# Substitutions in a nanobody against the putative RNase YutE

The surface of the putative RNase YutE that this nanobody covers is mostly helical. It combines a stretch near the N-terminus, which mixes charged, polar and aromatic side chains, with a patch near the C-terminus. Every structure and outcome here comes from computation, not from an assay.

Target sequence: MYFVDRSKIEKTLGFFEHQLALFDSQTDWQSEIGELALQRIGHLLIECILDTGNDMIDGFIMRDPGSYDDIMDILVDEKVVTEKEGDELKKLIAYRKTLVQQYLLADSGELYRLIKAHQTALQDFPKRIRSYLETELGPVSAFK

Starting nanobody: EVQLVESGGGLVQAGGSLRLSCVASGITIENAFMAWYRQPPGNERDWVATIKGNVPAYADSVKGRFTVSRDNAKNTLYLQMNSLEPEDTATYYCWDYEDNIWGQGTLVTVSS

Structure prediction before any mutation:
Amino acid sequence: MYFVDRSKIEKTLGFFEHQLALFDSQTDWQSEIGELALQRIGHLLIECILDTGNDMIDGFIMRDPGSYDDIMDILVDEKVVTEKEGDELKKLIAYRKTLVQQYLLADSGELYRLIKAHQTALQDFPKRIRSYLETELGPVSAFK
Amino acid sequence: EVQLVESGGGLVQAGGSLRLSCVASGITIENAFMAWYRQPPGNERDWVATIKGNVPAYADSVKGRFTVSRDNAKNTLYLQMNSLEPEDTATYYCWDYEDNIWGQGTLVTVSS
């Protein structure tokens, strides 16, 4: 028996998809306001991935993570995401410390390149989560 | 209390156009964060478009062909689909972020 909060996961994924779409819709992040917006978008993308990952781990009673990186390793081990996707997402997640704890060192150009470099993995993440949910819980449960 | 009802699906030939409607009740859609998703046969649900306030965004696969809009007076969200391709065949769902509510879907079939 699973304790998956599909409603919360779907809401997080919808928010994530919107944030990624905002990133794709802008070409000029170089203004002072643009850099702050990009940093906030990057932070939100990371938080959505981690929150979704934790909700999956808790709901499907997977092994407990020891770190943020371990969340992705668990999702790879459980075949929620591919090994390549897990590796790429961990590179973005690693920037979380800079955005949250070391914000004086944040480099919006570096963040932009990091998101662009892994854009396909980011776009596919919601698909991987939804595919796993449908396989394990069935499509009708998506409306509950 | 809150309901979203999609309509306007049907059979259309490749290259054709179709407009989907999502009528909301129990919420006001003005400035709301809403989205269209689609589920192709045998596949997971895919994001198509969002709109938050007056800012729309689109999946790469539909950019330039689909337009999301709303009519506040009718409390209705629209998806205008142009230049339809067989790959657009799916059940289309309307979604509201605030209440996390989905409609029952409307089937679009694009024949080659």

Residues are numbered sequentially along each chain, not by an antibody scheme. All substitutions are in the nanobody, and each is compared with the parent, the best design so far.

## Design 1

Q: What does Lys52Gln, in CDR2, do to the starting nanobody?

A: Predicted binding is weaker, so the parent stays. Lysine rests against the target's His18, and glutamine keeps that contact and adds a hydrogen bond to it. The contacts do not explain the decline, though losing the positive charge may matter.

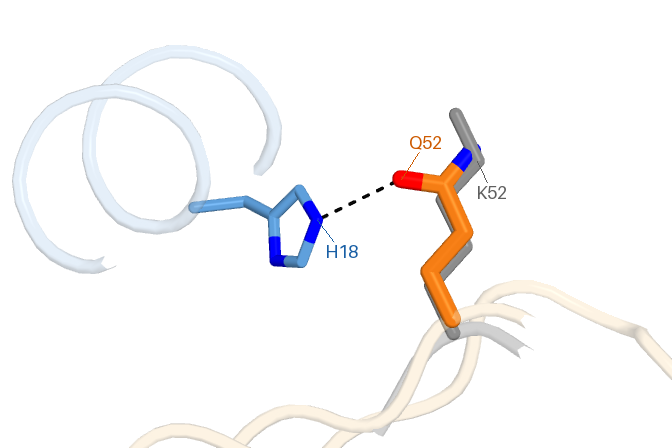
Lys52Gln beside His18, with the old side chain in gray, the new one in orange and target residues in blue. The close-ups each come from a single predicted structure, whose polar contacts are dashed; only those that persist from model to model count as bonds in the text.

## Design 2

Q: How does Asn100Ser, in CDR3, fare?

A: It is favored by the calculation and becomes the parent. Both residues hydrogen-bond to the backbone and side chain of the target's Ser7, but the shorter serine nestles against Ser7, whereas asparagine leans on Lys11. Nanobody Tyr37 also gains a hydrogen bond to target Arg130, and nanobody Trp102 meets target Glu10, which suggests a subtle resettling of the interface.

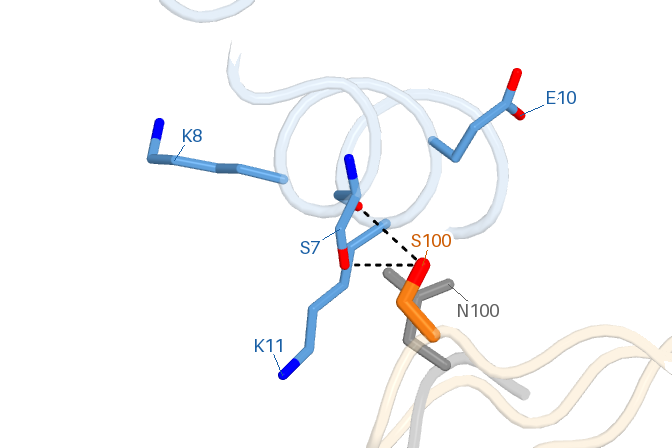
Asn100Ser with the target's Ser7, Glu10 and Lys11.

## Design 3

Q: What follows from Lys52Ser?

A: This design is predicted to bind worse and is dropped. Serine still touches the target's His18, and nanobody Phe33 and Ile101 even gain contacts with target Gly14 and Lys144, respectively. As with glutamine, touching His18 appears insufficient without lysine's charge or reach.

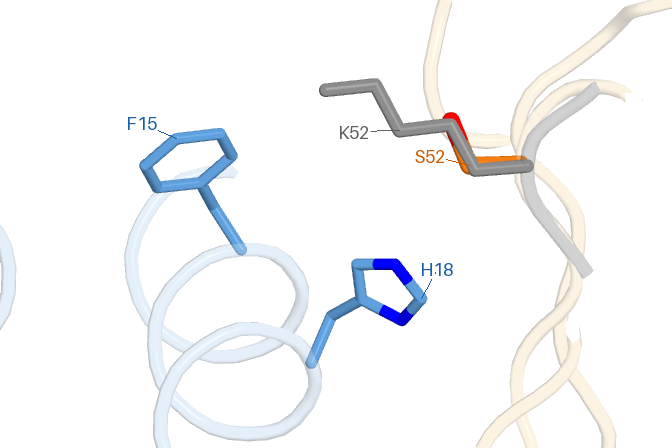
Lys52Ser with the target's Phe15 and His18.

## Design 4

Q: What is the effect of Ala57Leu, in CDR2?

A: The substitution is predicted to improve binding and joins Ser100 in the new parent. Alanine only grazes the target's His18 and Ala21, while leucine sits against both and reaches Leu22. The larger hydrophobic side chain probably covers a largely nonpolar patch that alanine leaves open.

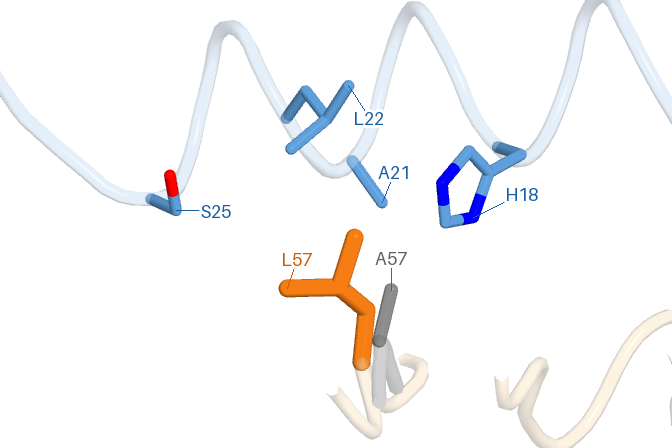
Ala57Leu with the target's His18, Ala21 and Leu22.

## Design 5

Q: How does the calculation treat Ser100Arg?

A: It is strongly disfavored, and Ser100 stays. Serine hydrogen-bonds to the target's Ser7, but with arginine no reliable bound arrangement emerges. A long, positive side chain may be hard to fit here, close to target Lys11.

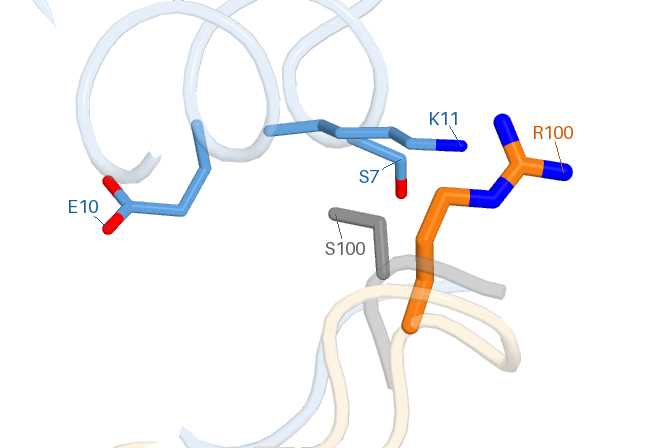
Ser100Arg with the target's Ser7, Glu10 and Lys11.

## Design 6

Q: What happens with Ser100Asn, the starting residue, now that Leu57 is present?

A: Predicted binding is about the same, so the parent stands. Asparagine keeps the hydrogen bonds to the target's Ser7 and leans on Lys11 again. Nanobody Tyr97 gains a backbone hydrogen bond to Lys11, while Tyr37 loses its bond to target Arg130, and nanobody Lys52 and Leu57 slip off target His18. Serine's earlier advantage may therefore be small or dependent on context.

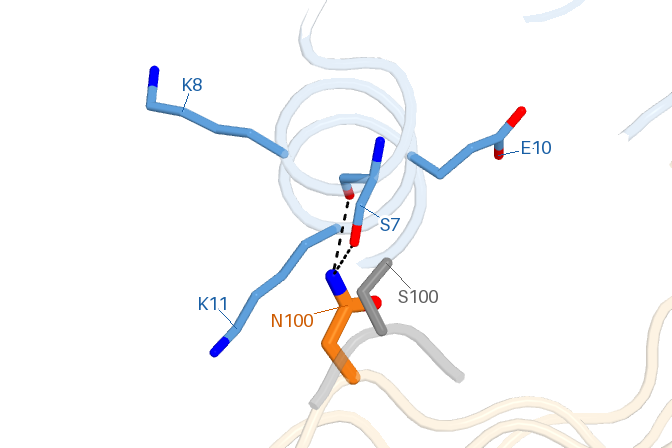
Ser100Asn with the target's Ser7, Glu10 and Lys11.

## Design 7

Q: What does Phe33Gly, in CDR1, do?

A: Predicted binding is much weaker, and Phe33 is kept. Its ring lies against the target's Phe15 and His18, whereas the glycine design yields no dependable model of the complex. Removing the side chain probably empties an aromatic cluster, and may also loosen the loop.

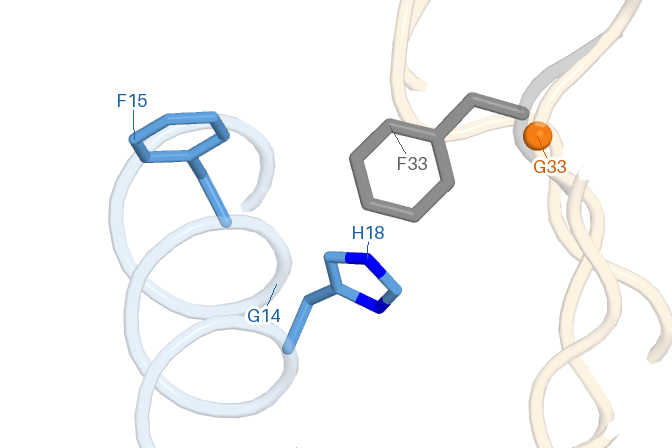
Phe33Gly with the target's Gly14, Phe15 and His18.

## Design 8

Q: How does Trp95Thr, in CDR3, compare with the parent?

A: It is predicted to bind far worse and is set aside. Tryptophan covers the target's Lys11 and Gly14; with threonine, the nanobody cannot be placed with confidence. Glycine leaves room on a helix surface, which a broad ring can plausibly fill and a short side chain cannot.

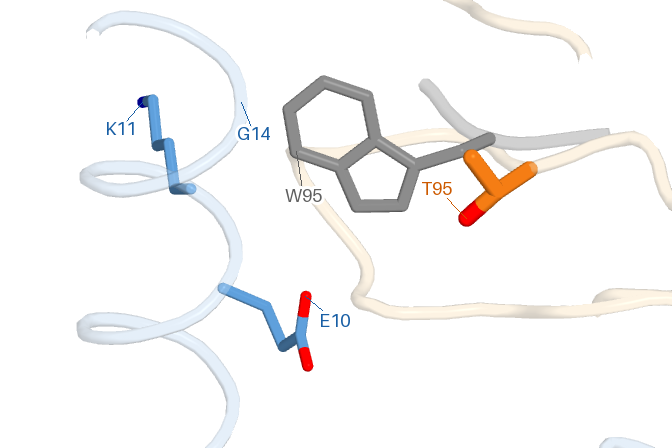
Trp95Thr with the target's Glu10, Lys11 and Gly14.

## Design 9

Q: What comes of Ser100Tyr?

A: The calculation strongly disfavors it, leaving the parent in place. Tyrosine touches the target's Ser7 and Glu10 but makes none of serine's hydrogen bonds. Nanobody Glu98 also loses its backbone bond to target Lys11, and nanobody Glu44 leaves target Ser131. Together with arginine, this suggests the site suits small polar residues.

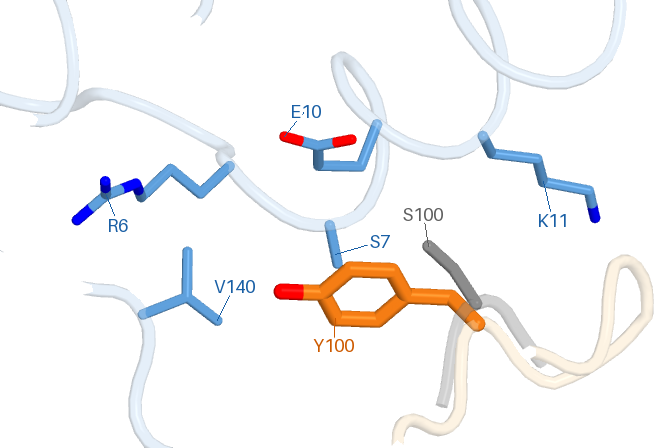
Ser100Tyr with the target's Ser7, Glu10 and Lys11.

## Design 10

Q: What is the result of Glu98Pro, in CDR3?

A: It is predicted to impair binding severely, so Glu98 remains. Glutamate's backbone hydrogen-bonds to the target's Lys11, which proline merely brushes. Nanobody Tyr97 gains packing and a hydrogen bond at target Gly14, but framework residues Tyr37 and Gln39 lose hold of target Arg130 and Glu134, respectively. Proline's constrained backbone may reshape the loop and shift the whole nanobody.

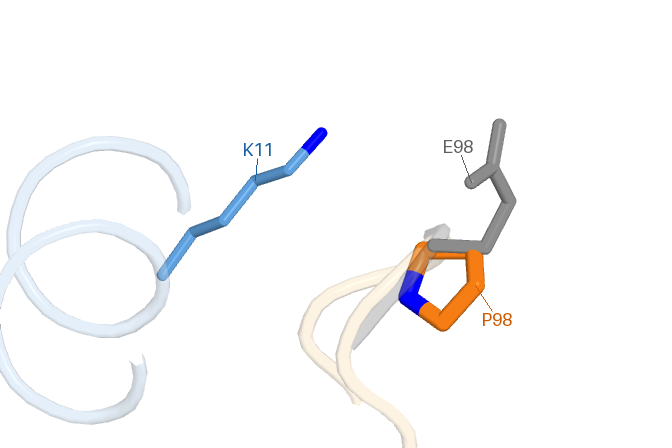
Glu98Pro with the target's Lys11.

## Design 11

Q: How does Tyr97Val, in CDR3, fare?

A: Predicted binding is far weaker, and the parent is retained. Tyrosine lies against the target's Lys11 and Phe15, while valine gives no trustworthy bound structure. Although hydrophobic, valine is probably too short to replace the ring.

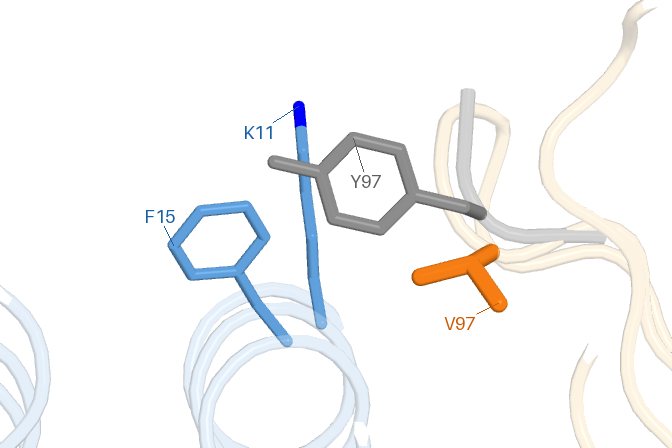
Tyr97Val with the target's Lys11 and Phe15.

## Design 12

Q: What does Tyr97Phe do?

A: The calculation finds little difference, so Tyr97 stays. Phenylalanine keeps the contacts with the target's Lys11 and Phe15, and nanobody Glu44 picks up one with target Lys127. The ring appears to do the work, with little need for the hydroxyl.

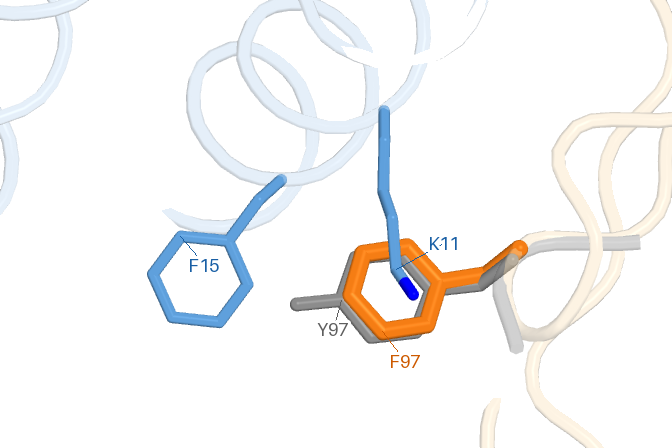
Tyr97Phe with the target's Lys11 and Phe15.

## Design 13

Q: What is the effect of Tyr97Asp?

A: This design is predicted to bind much worse and is discarded. The ring that meets the target's Lys11 and Phe15 is gone, and no convincing complex emerges. Aspartate could in principle pair with lysine, but a short, charged group seems a poor replacement beside phenylalanine.

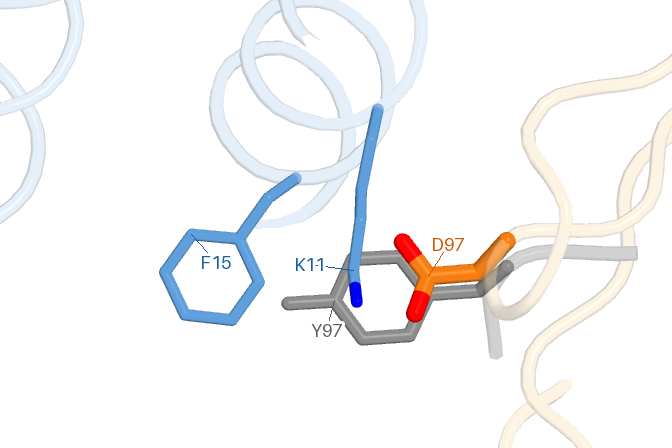
Tyr97Asp with the target's Lys11 and Phe15.

## Design 14

Q: What happens with Lys52Arg?

A: Predicted binding is essentially unchanged, and Lys52 is kept. Arginine rests on the target's His18 as lysine does, although nanobody Trp102 loses touch with target Val140. Since glutamine and serine both fall short, a long, positive side chain seems preferred, even without an identified charged partner.

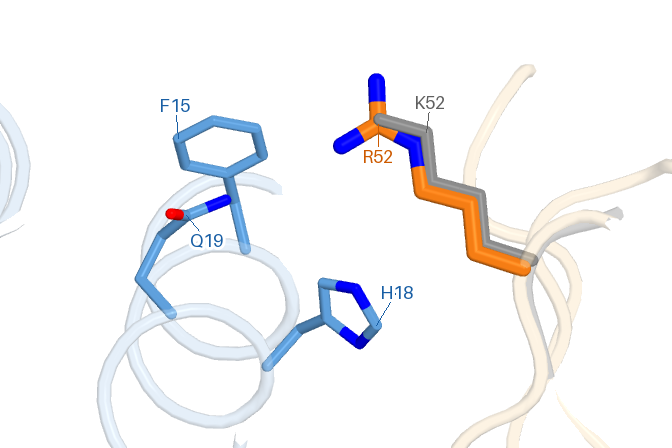
Lys52Arg with the target's Phe15, His18 and Gln19.

## Design 15

Q: How does Leu57Phe compare?

A: The calculation rates it about level with the parent, which stays. Phenylalanine covers the target's His18, Ala21 and Leu22, just as leucine does. Nanobody Glu44 gains target Lys127, but nanobody Phe33 leaves target Phe15, and the hydrogen bonds from Tyr37 to target Arg130 and Thr50 to target His18 disappear. The patch seems to accept either hydrophobic residue, with no net reward for extra bulk.

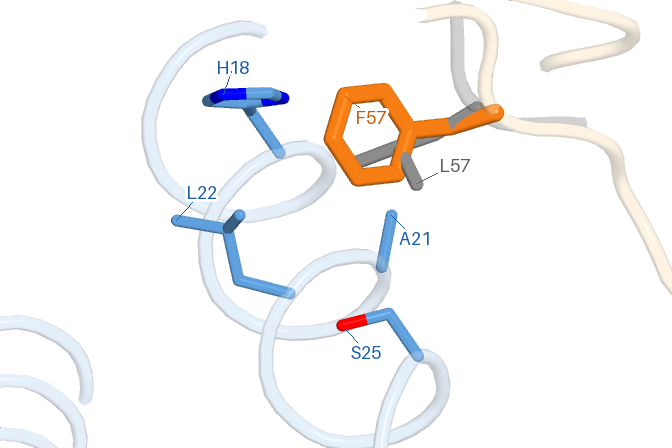
Leu57Phe with the target's His18, Ala21 and Leu22.

## Design 16

Q: What follows from Glu98Gln?

A: Predicted binding hardly moves, so the substitution is not carried forward. Glutamine preserves the backbone hydrogen bond to the target's Lys11, though nanobody Leu57 loses contact with target His18. Set beside proline, this suggests that backbone geometry matters more here than charge.

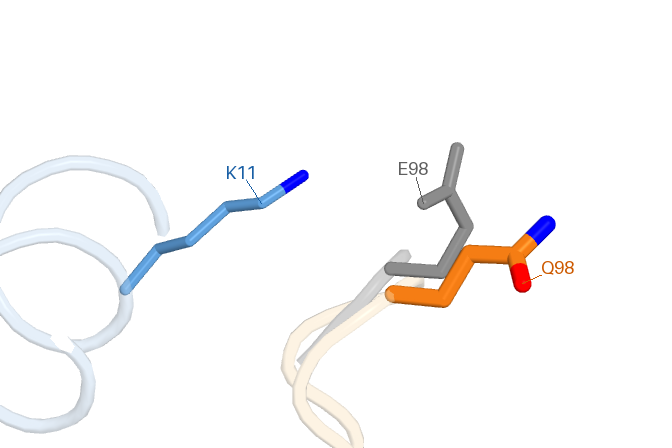
Glu98Gln with the target's Lys11.

## Design 17

Q: How does the calculation treat Tyr97Glu?

A: It is heavily disfavored, and the parent holds. Glutamate barely reaches the target's Lys11 and gives up tyrosine's contact with Phe15. Being longer than aspartate evidently does not make up for the missing ring.

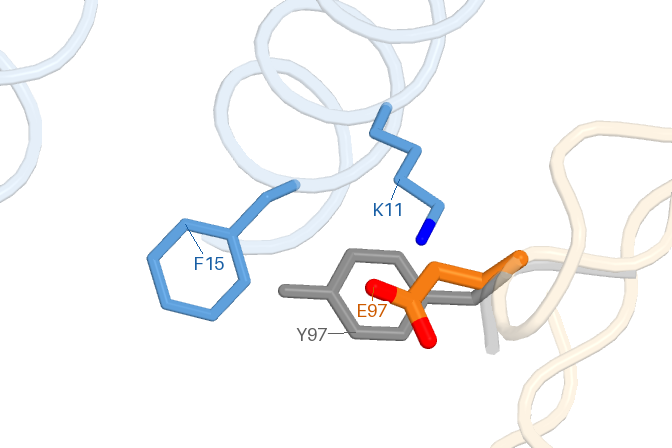
Tyr97Glu with the target's Lys11 and Phe15.

## Design 18

Q: What does Tyr97Gln do?

A: It is predicted to impair binding, though less than glutamate, and is not kept. Glutamine only skims the target's Lys11 and Phe15, where tyrosine packs against both; nanobody Ile101 gains a contact with target Lys144. A neutral amide may be easier to accommodate than an acid, but it still lacks an aromatic face.

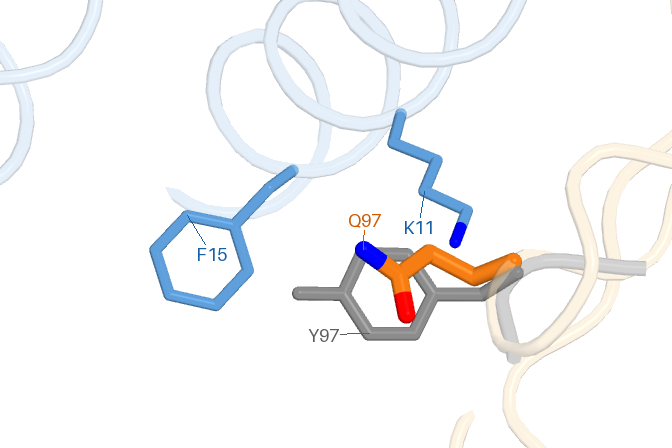
Tyr97Gln with the target's Lys11 and Phe15.

## What this target wants from a binder

The best design overall is Design 4, which carries Ala57Leu+Asn100Ser. It is predicted to bind better than the starting nanobody, and its interface is modelled with confidence.

Final nanobody: EVQLVESGGGLVQAGGSLRLSCVASGITIENAFMAWYRQPPGNERDWVATIKGNVPLYADSVKGRFTVSRDNAKNTLYLQMNSLEPEDTATYYCWDYEDSIWGQGTLVTVSS

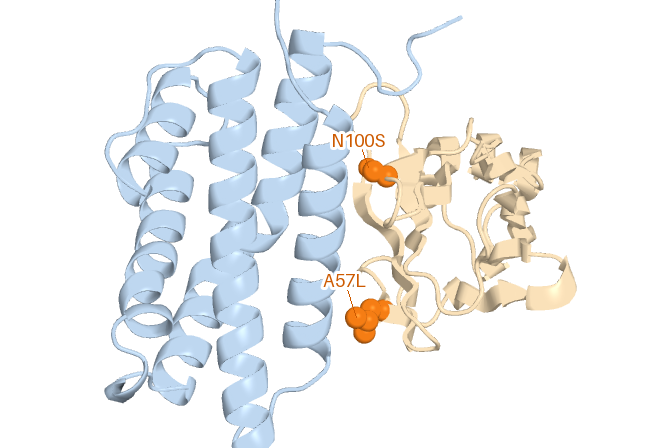
The final complex, with the target in pale blue, the nanobody in pale orange and the side chains of Ala57Leu+Asn100Ser as orange spheres.

The predictions favor an aromatic core against the target's Lys11, Gly14, Phe15 and His18, supplied by nanobody Phe33, Trp95 and either tyrosine or phenylalanine at 97. Beside it, they favor a sizeable hydrophobic residue at 57, leucine or phenylalanine, over target His18, Ala21 and Leu22, and lysine or arginine at 52.

Position 100 does best in the calculations with serine or asparagine, both able to hydrogen-bond to target Ser7. Position 98 accepts glutamate or glutamine, with its backbone bonded to target Lys11. Nanobody Tyr37, Gln39 and Thr50 add modelled hydrogen bonds, but substitutions there are untested.

The predictions argue against removing the rings at 33, 95 or 97, placing bulky residues at 100, introducing proline at 98, or giving up the long, positive side chain at 52.